# Interface mutations in a minibinder against a peptidase S26 domain

The target is a bacterial peptidase S26 domain-containing protein.

Target sequence: MFNLSGRWFPVVLWFMAAHLAFGRAYLVALNLTESLPGTIFLVEKGVMPARGELVAFRWEANWPYPHGSIFVKKLIGLPDSVVTANGRDFFVDGTSVGRAKERARTGEPLDIGLIGTIPEGHYYVAGSHPDSLDSRYRLTGWVGRNQIIGKAHRIF

Starting binder sequence: LKSLFKKYFSKQIPETKESFDVYFKMKKYIKKNPAFDDDIVVPFALFPSPEAREYIKKLKKFLKENE

Computed backbone of the complex, before any changes:
Amino acid sequence: MFNLSGRWFPVVLWFMAAHLAFGRAYLVALNLTESLPGTIFLVEKGVMPARGELVAFRWEANWPYPHGSIFVKKLIGLPDSVVTANGRDFFVDGTSVGRAKERARTGEPLDIGLIGTIPEGHYYVAGSHPDSLDSRYRLTGWVGRNQIIGKAHRIF
Amino acid sequence: LKSLFKKYFSKQIPETKESFDVYFKMKKYIKKNPAFDDDIVVPFALFPSPEAREYIKKLKKFLKENE
Repeated sequence: MFNLSGRWFPVVLWFMAAHLAFGRAYLVALNLTESLPGTIFLVEKGVMPARGELVAFRWEANWPYPHGSIFVKKLIGLPDSVVTANGRDFFVDGTSVGRAKERARTGEPLDIGLIGTIPEGHYYVAGSHPDSLDSRYRLTGWVGRNQIIGKAHRIF
Repeated sequence: LKSLFKKYFSKQIPETKESFDVYFKMKKYIKKNPAFDDDIVVPFALFPSPEAREYIKKLKKFLKENE
């Protein structure tokens, strides 16, 4: 009774369709660096994280990583959040983010990021590592909604 | 059924292997160019995703140009 060509054809089609649908809704990614805990991340495409959650976004510059590289950072500033700085020490809504280093490890000078009120469709991102390239720097800036892939989850 | 599985996985298995190859090459590239310690991820094409395919192609081109 278990004819693989007859009975299993709809099951195989459903499996392949589900496999395709999963790839359109989610992105599985591997961590390249040590600054974010975990090795494997699941990204919910098109889902915006809440403040304090992880966000996956596309890198817009061509240095130090290729254009379109995928970053995972903590989302700490939303539209209407207020970014302030005391010298190179950044704050979002009064909560400390950390210091923006003057130079990359390789010696390139780094301009400080934007200050003020975050406009609609823009977000402030940060990592915890001192060498994190994030919204503390002009190069990263405030991440636009069009750069955001979705909400990230640490799996391992 | 066999033929259908073969067609489907003839694309997926090479794409998954390509993702691993790119992952390890990018990891080596990051170690050589340590300007930052960033939270960069490489998409893993275990599931068919147009975004994963696009990024893997871009990373392969980048790695080839920076050999």

All structures and effects described here are computed predictions, with no confirmation by experiment.

## The binder strand and its flanking residues

Following F44L, the binder is predicted to hold the target more tightly. Just past the binder's strand, F44 forms a backbone hydrogen bond with target V28 and rests against target V28 and L30. Leucine keeps the bond and the L30 contact, while elsewhere binder D39 gains a salt bridge to target R154. A smaller hydrophobic side chain may let the strand settle better, although the local contacts do not establish this. The candidate becomes the parent sequence.

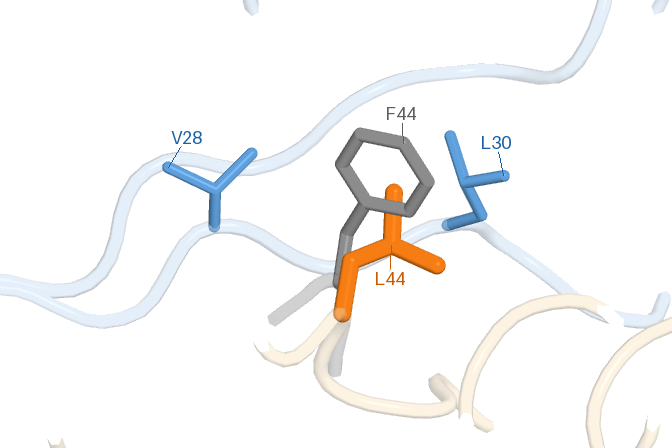
F44L beside target V28 and L30, with the old side chain in gray, the new one in orange and target residues in blue. Each close-up shows one of several predicted models, with close polar atoms joined by dashes; only those that persist from model to model count as bonds in the text.

Were the binder to take on V42M, the expected result would be no change in binding. Both strand residues pair with the backbone of target L30 and touch target L32, so the longer methionine appears to do the same job as valine. The parent sequence keeps V42.

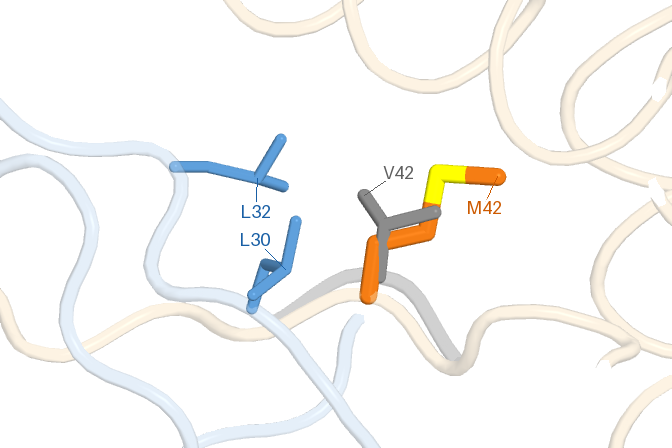
V42M with target L30 and L32.

I40P, just before the strand, has a neutral influence on predicted binding. Proline preserves isoleucine's backbone hydrogen bond to target L32 and its contacts with target L32, Y65 and F71. Its nonpolar ring seems an adequate fit for this patch, but the mutation is not retained.

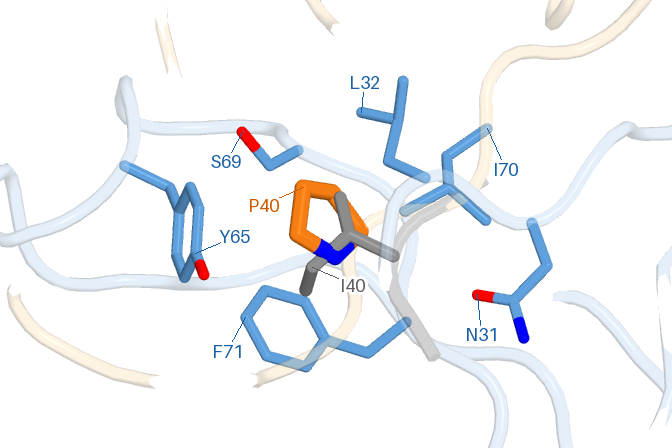
I40P among target L32, Y65, I70 and F71.

Applied to this binder, P43V is predicted to be neutral for binding. The strand proline touches target I70, whereas valine touches target L27. One hydrophobic contact plausibly offsets the other, and the parent sequence stands.

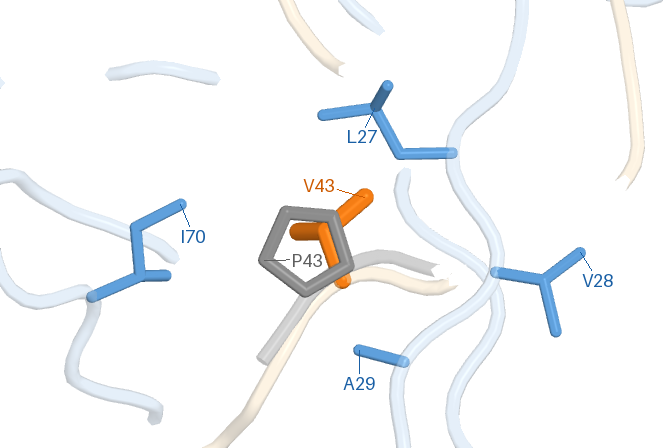
P43V near target L27, V28, A29 and I70.

## The loops and neighboring helices

Computed for A35N+Y55I: unaltered binding. In the loop before the strand, N35 keeps alanine's backbone bond to target R105 and contact with T106, adding a contact with target P64 and hydrogen bonds to T106 and E108. In the second helix, I55 keeps tyrosine's contact with target I70 but loses G68. The two effects may be small or may cancel, and neither mutation is kept.

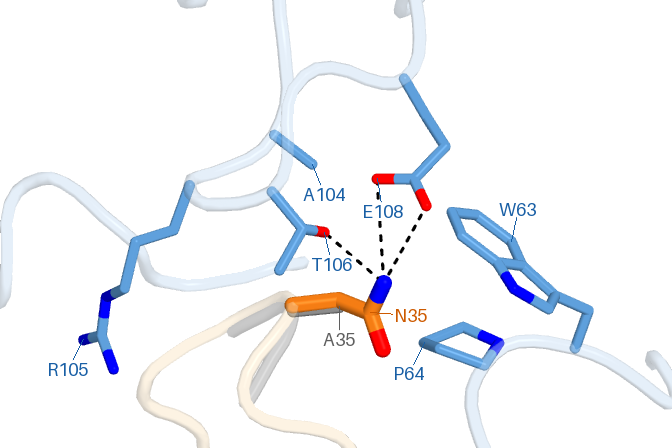
A35N with target P64, R105, T106 and E108.

Following D38Y, the binder is expected to bind about as tightly as the parent sequence. The loop aspartate forms a salt bridge with target K73 and hydrogen bonds with target T33, Y65 and L133, while tyrosine only grazes the surface. The contacts do not explain why losing this network costs so little. D38 stays.

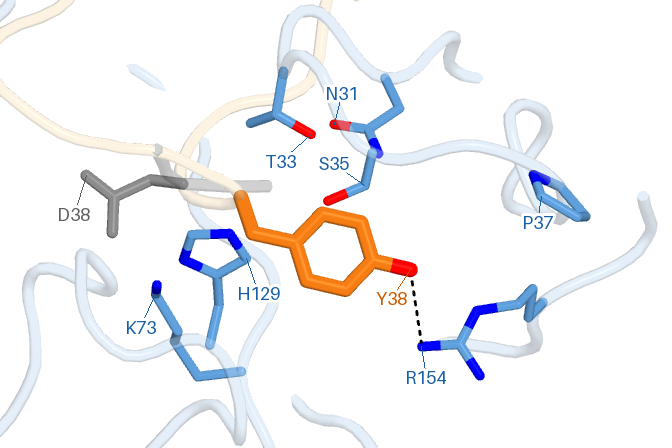
D38Y near target N31, T33, S35 and K73.

Were the binder to carry L1W+D37Q, modelled binding would stay about the same. At the N terminus, leucine touches target L4, F9 and V12, of which tryptophan reaches only F9. In the loop, Q37 loses aspartate's hydrogen bond to target H129 but still lies against it and keeps the backbone bond to target D131. The pair is tolerated but not carried forward.

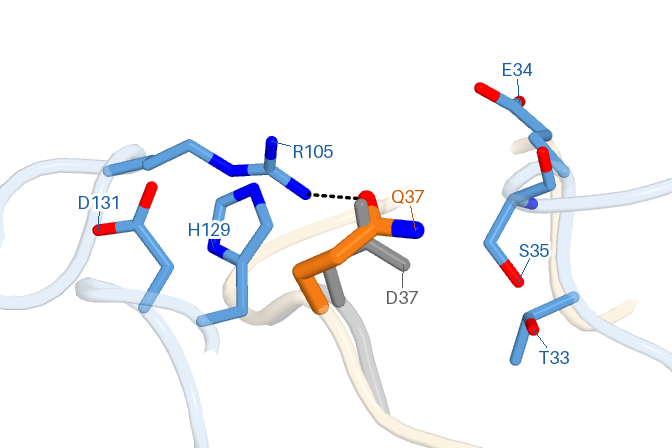
D37Q near target S35, R105, H129 and D131.

L46N, in the loop after the strand, is predicted to disfavor binding. Both residues hydrogen-bond to target H19 through their backbone, but only leucine touches target V28. A polar amide is probably a poor partner for that valine, though contacts along the binder's first helix also shift. The parent sequence keeps L46.

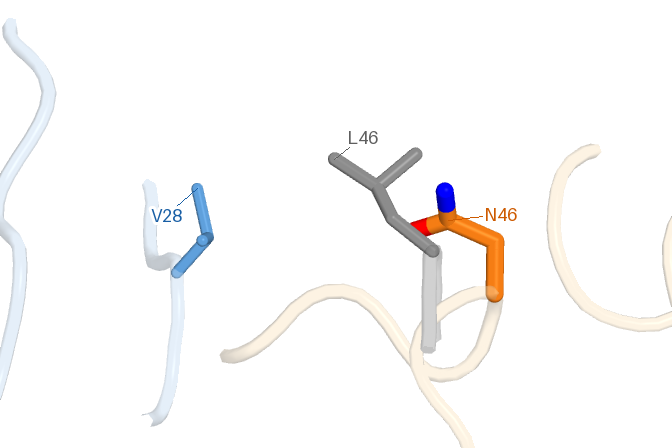
L46N beside target V28.

Applied to the same loop, F47N is predicted to be detrimental to binding. Phenylalanine spreads across target H19, F22, G23 and V28, while asparagine reaches only G23. The loss likely reflects the removal of a broad aromatic face from a largely nonpolar surface, and the candidate is set aside.

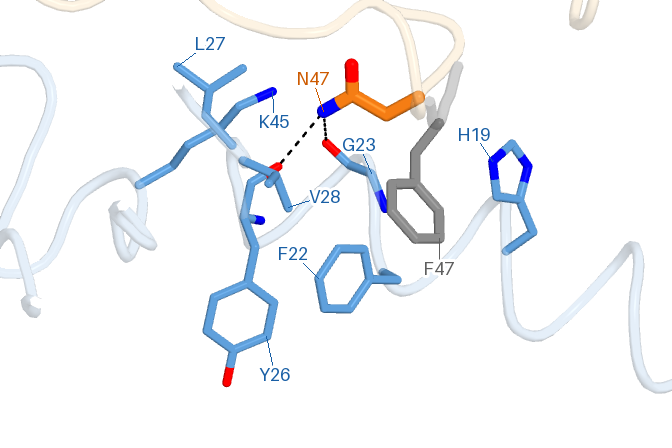
F47N among target H19, F22, G23 and V28.

Computed for K31R: essentially unchanged binding. This lysine in the first helix forms a salt bridge with target E34. Arginine keeps the positive charge and the bridge, and its closer packing against E34 appears to add little. K31 remains.

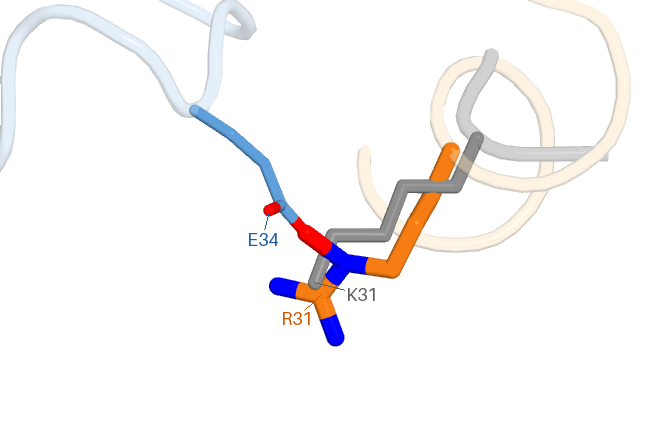
K31R beside target E34.

## The strand and the loop preceding it

Following V41I, predicted binding matches that of the parent sequence. Valine pairs with the backbone of target I70 and nestles among target A29, L30, F41, I70 and V72. Isoleucine has the same partners, suggesting that this hydrophobic pocket accepts an extra carbon without rewarding it. The mutation is not kept.

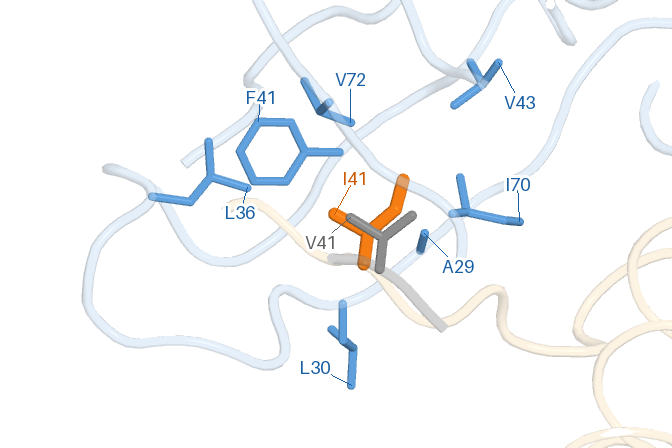
V41I among target A29, L30, F41, I70 and V72.

Were the binder to adopt P34S, no change in binding would be expected. Proline and serine both hydrogen-bond to target R105 through the binder's loop backbone, which may be why the side chain matters little. The parent sequence is unchanged.

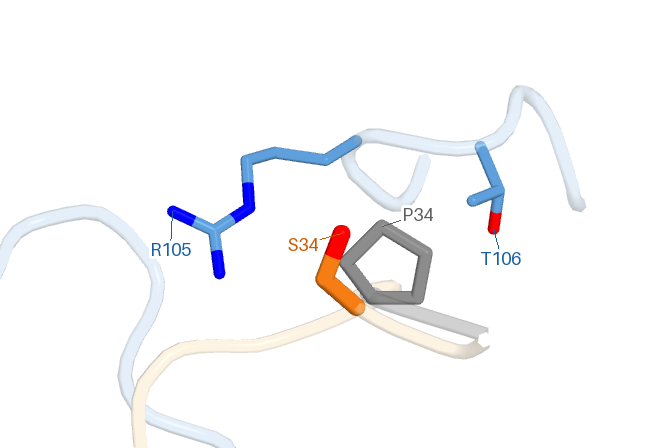
P34S with target R105 and T106.

## The second helix

Y55N within the binder's second helix favors binding in the prediction. Tyrosine lies against target G68 and I70. Asparagine keeps the I70 contact and hydrogen-bonds to the G68 backbone, while binder E51 gains a contact with target L27. A short amide suits the accessible backbone of a glycine, and this bond plausibly explains the gain, since isoleucine lacks it and brings no benefit in A35N+Y55I. The parent sequence now carries F44L+Y55N.

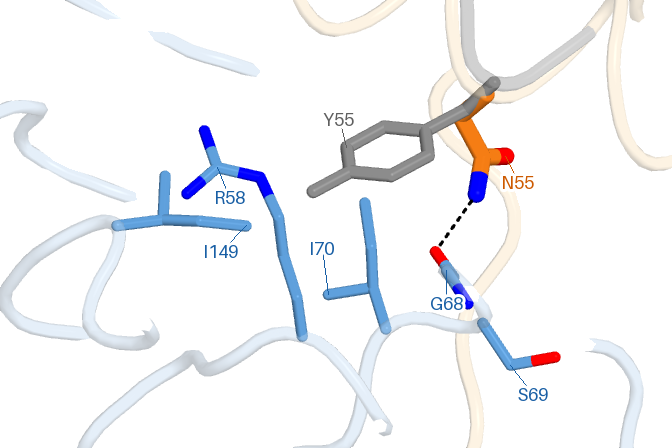
Y55N near target G68, S69 and I70.

Applied to this parent sequence, K58I is predicted to be neutral. Lysine only brushes target H67 and G68, whereas isoleucine settles against target P66 and G68. The added packing is apparently too little to matter, and K58 is retained.

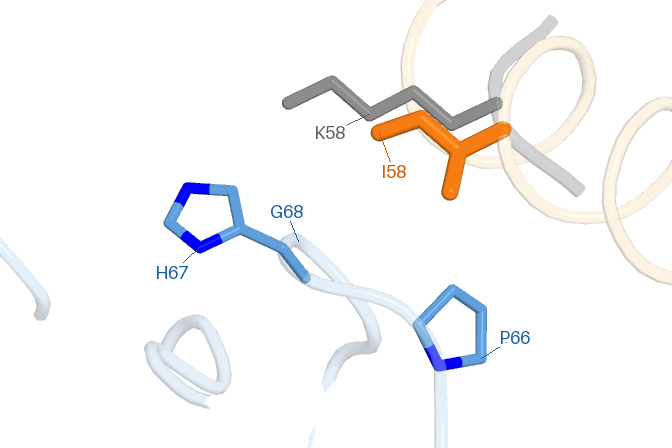
K58I with target P66, H67 and G68.

## The loops on either side of the strand

Computed for F47N, now alongside Y55N: weaker binding. Phenylalanine's contacts with target H19, F22 and V28 give way to a contact with G23 alone. A loss in both backgrounds supports the inference that this site needs a large nonpolar side chain, and F47 stays.

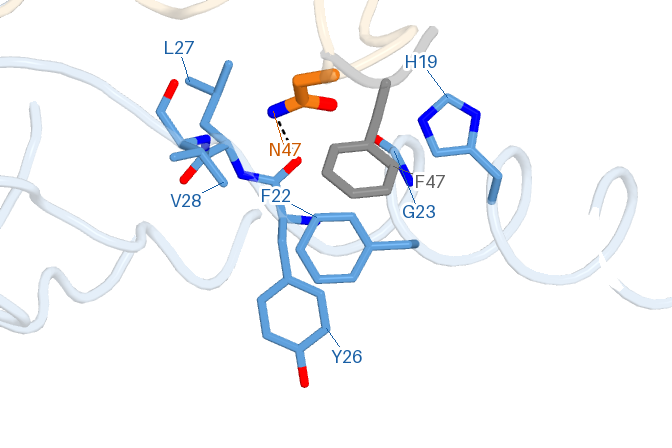
F47N near target H19, F22, G23 and V28.

Following D37Y, the binder is predicted to bind as tightly as the parent sequence. Tyrosine trades aspartate's hydrogen bond to target H129 for one to target S35, while still touching H129 and pairing with the backbone of target D131. The exchange seems even, and the candidate does not replace the parent sequence.

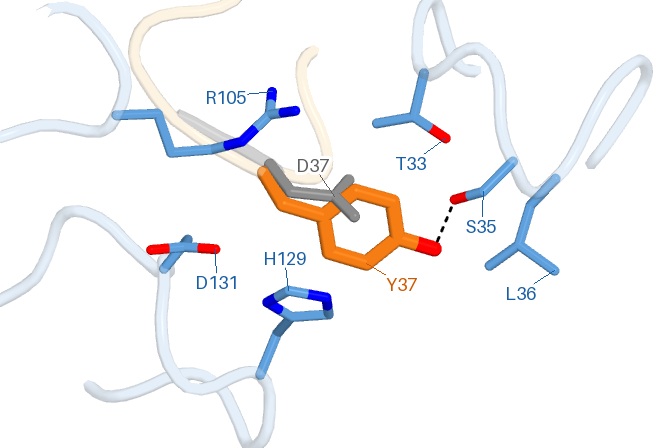
D37Y with target S35, H129 and D131.

Were the binder to take on I40V, computed binding would remain about the same. Valine keeps the backbone bond to target L32 and the contacts with target L32, Y65 and F71. As with proline, a smaller nonpolar residue appears sufficient. I40 is kept.

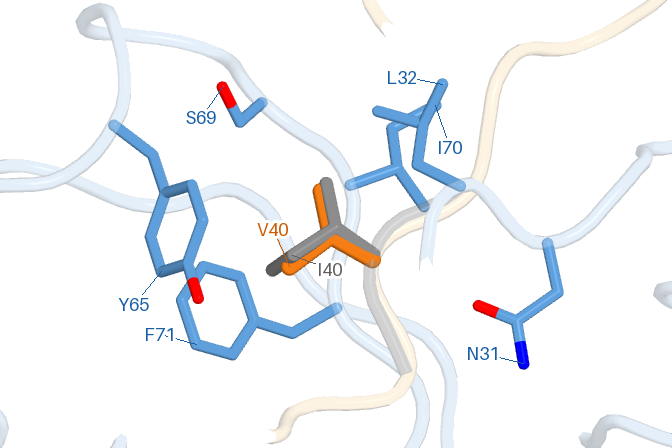
I40V among target L32, Y65, I70 and F71.

A35H+D37Y, in the loop before the strand, is predicted to favor binding. H35 keeps alanine's backbone bond to target R105 and contact with T106, and it adds packing against target W63 and P64 and hydrogen bonds to T106 and E108. Y37 loses the hydrogen bond to target H129, rests against target S35 and H129, and keeps the D131 backbone bond.

Because D37Y alone is neutral on the same parent sequence, the gain appears to need H35, either by itself or together with Y37. Asparagine at binder position 35 bonds to the same partners in the neutral A35N+Y55I candidate, so the histidine ring's reach to target W63 may be the difference. Both mutations are carried forward.

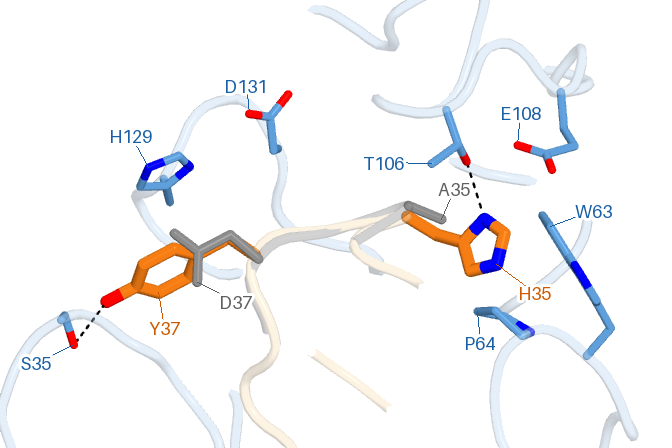
A35H+D37Y with target S35, W63, P64, T106, E108, H129 and D131.

## The whole interface

The best design carries A35H+D37Y+F44L+Y55N. It is predicted to bind far better than the starting binder, and its interface is modelled with confidence.

Final binder sequence: LKSLFKKYFSKQIPETKESFDVYFKMKKYIKKNPHFYDDIVVPLALFPSPEARENIKKLKKFLKENE

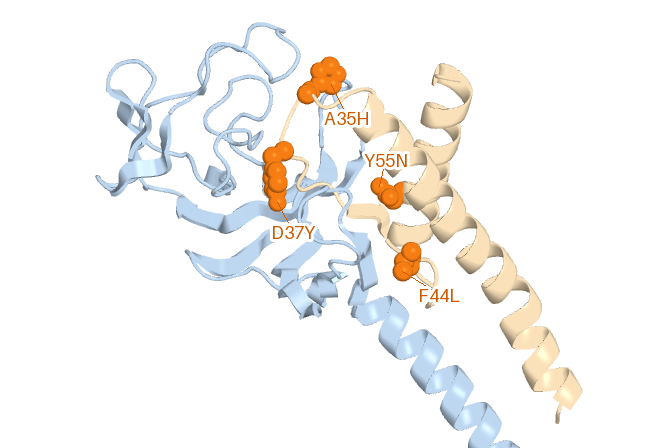
The final complex, with the target in pale blue, the binder in pale orange and side chains that differ from the start as orange spheres.

The predictions favor a binder whose residues 39 to 44 pair through their backbone with target V28, L30, L32, I70 and V72, with nonpolar side chains from position 40 onward. Leucine is preferred to phenylalanine at binder position 44, while the nonpolar exchanges tried at 40 to 43 make little difference.

Before the strand, the favored loop combines H35, which offers both a ring and hydrogen bonds, with Y37. Between them, binder F36 fills a hydrophobic site around target W63 and L133, although no candidate tests it. In the second helix, the predictions favor a short amide at position 55 that can bond to the backbone of target G68.

After the strand, they favor hydrophobic bulk at binder L46 and F47, facing target H19, F22 and V28. Asparagine is the substitution to avoid at either position: the side chain that suits exposed target backbone at position 55 weakens predicted binding where it replaces this nonpolar packing.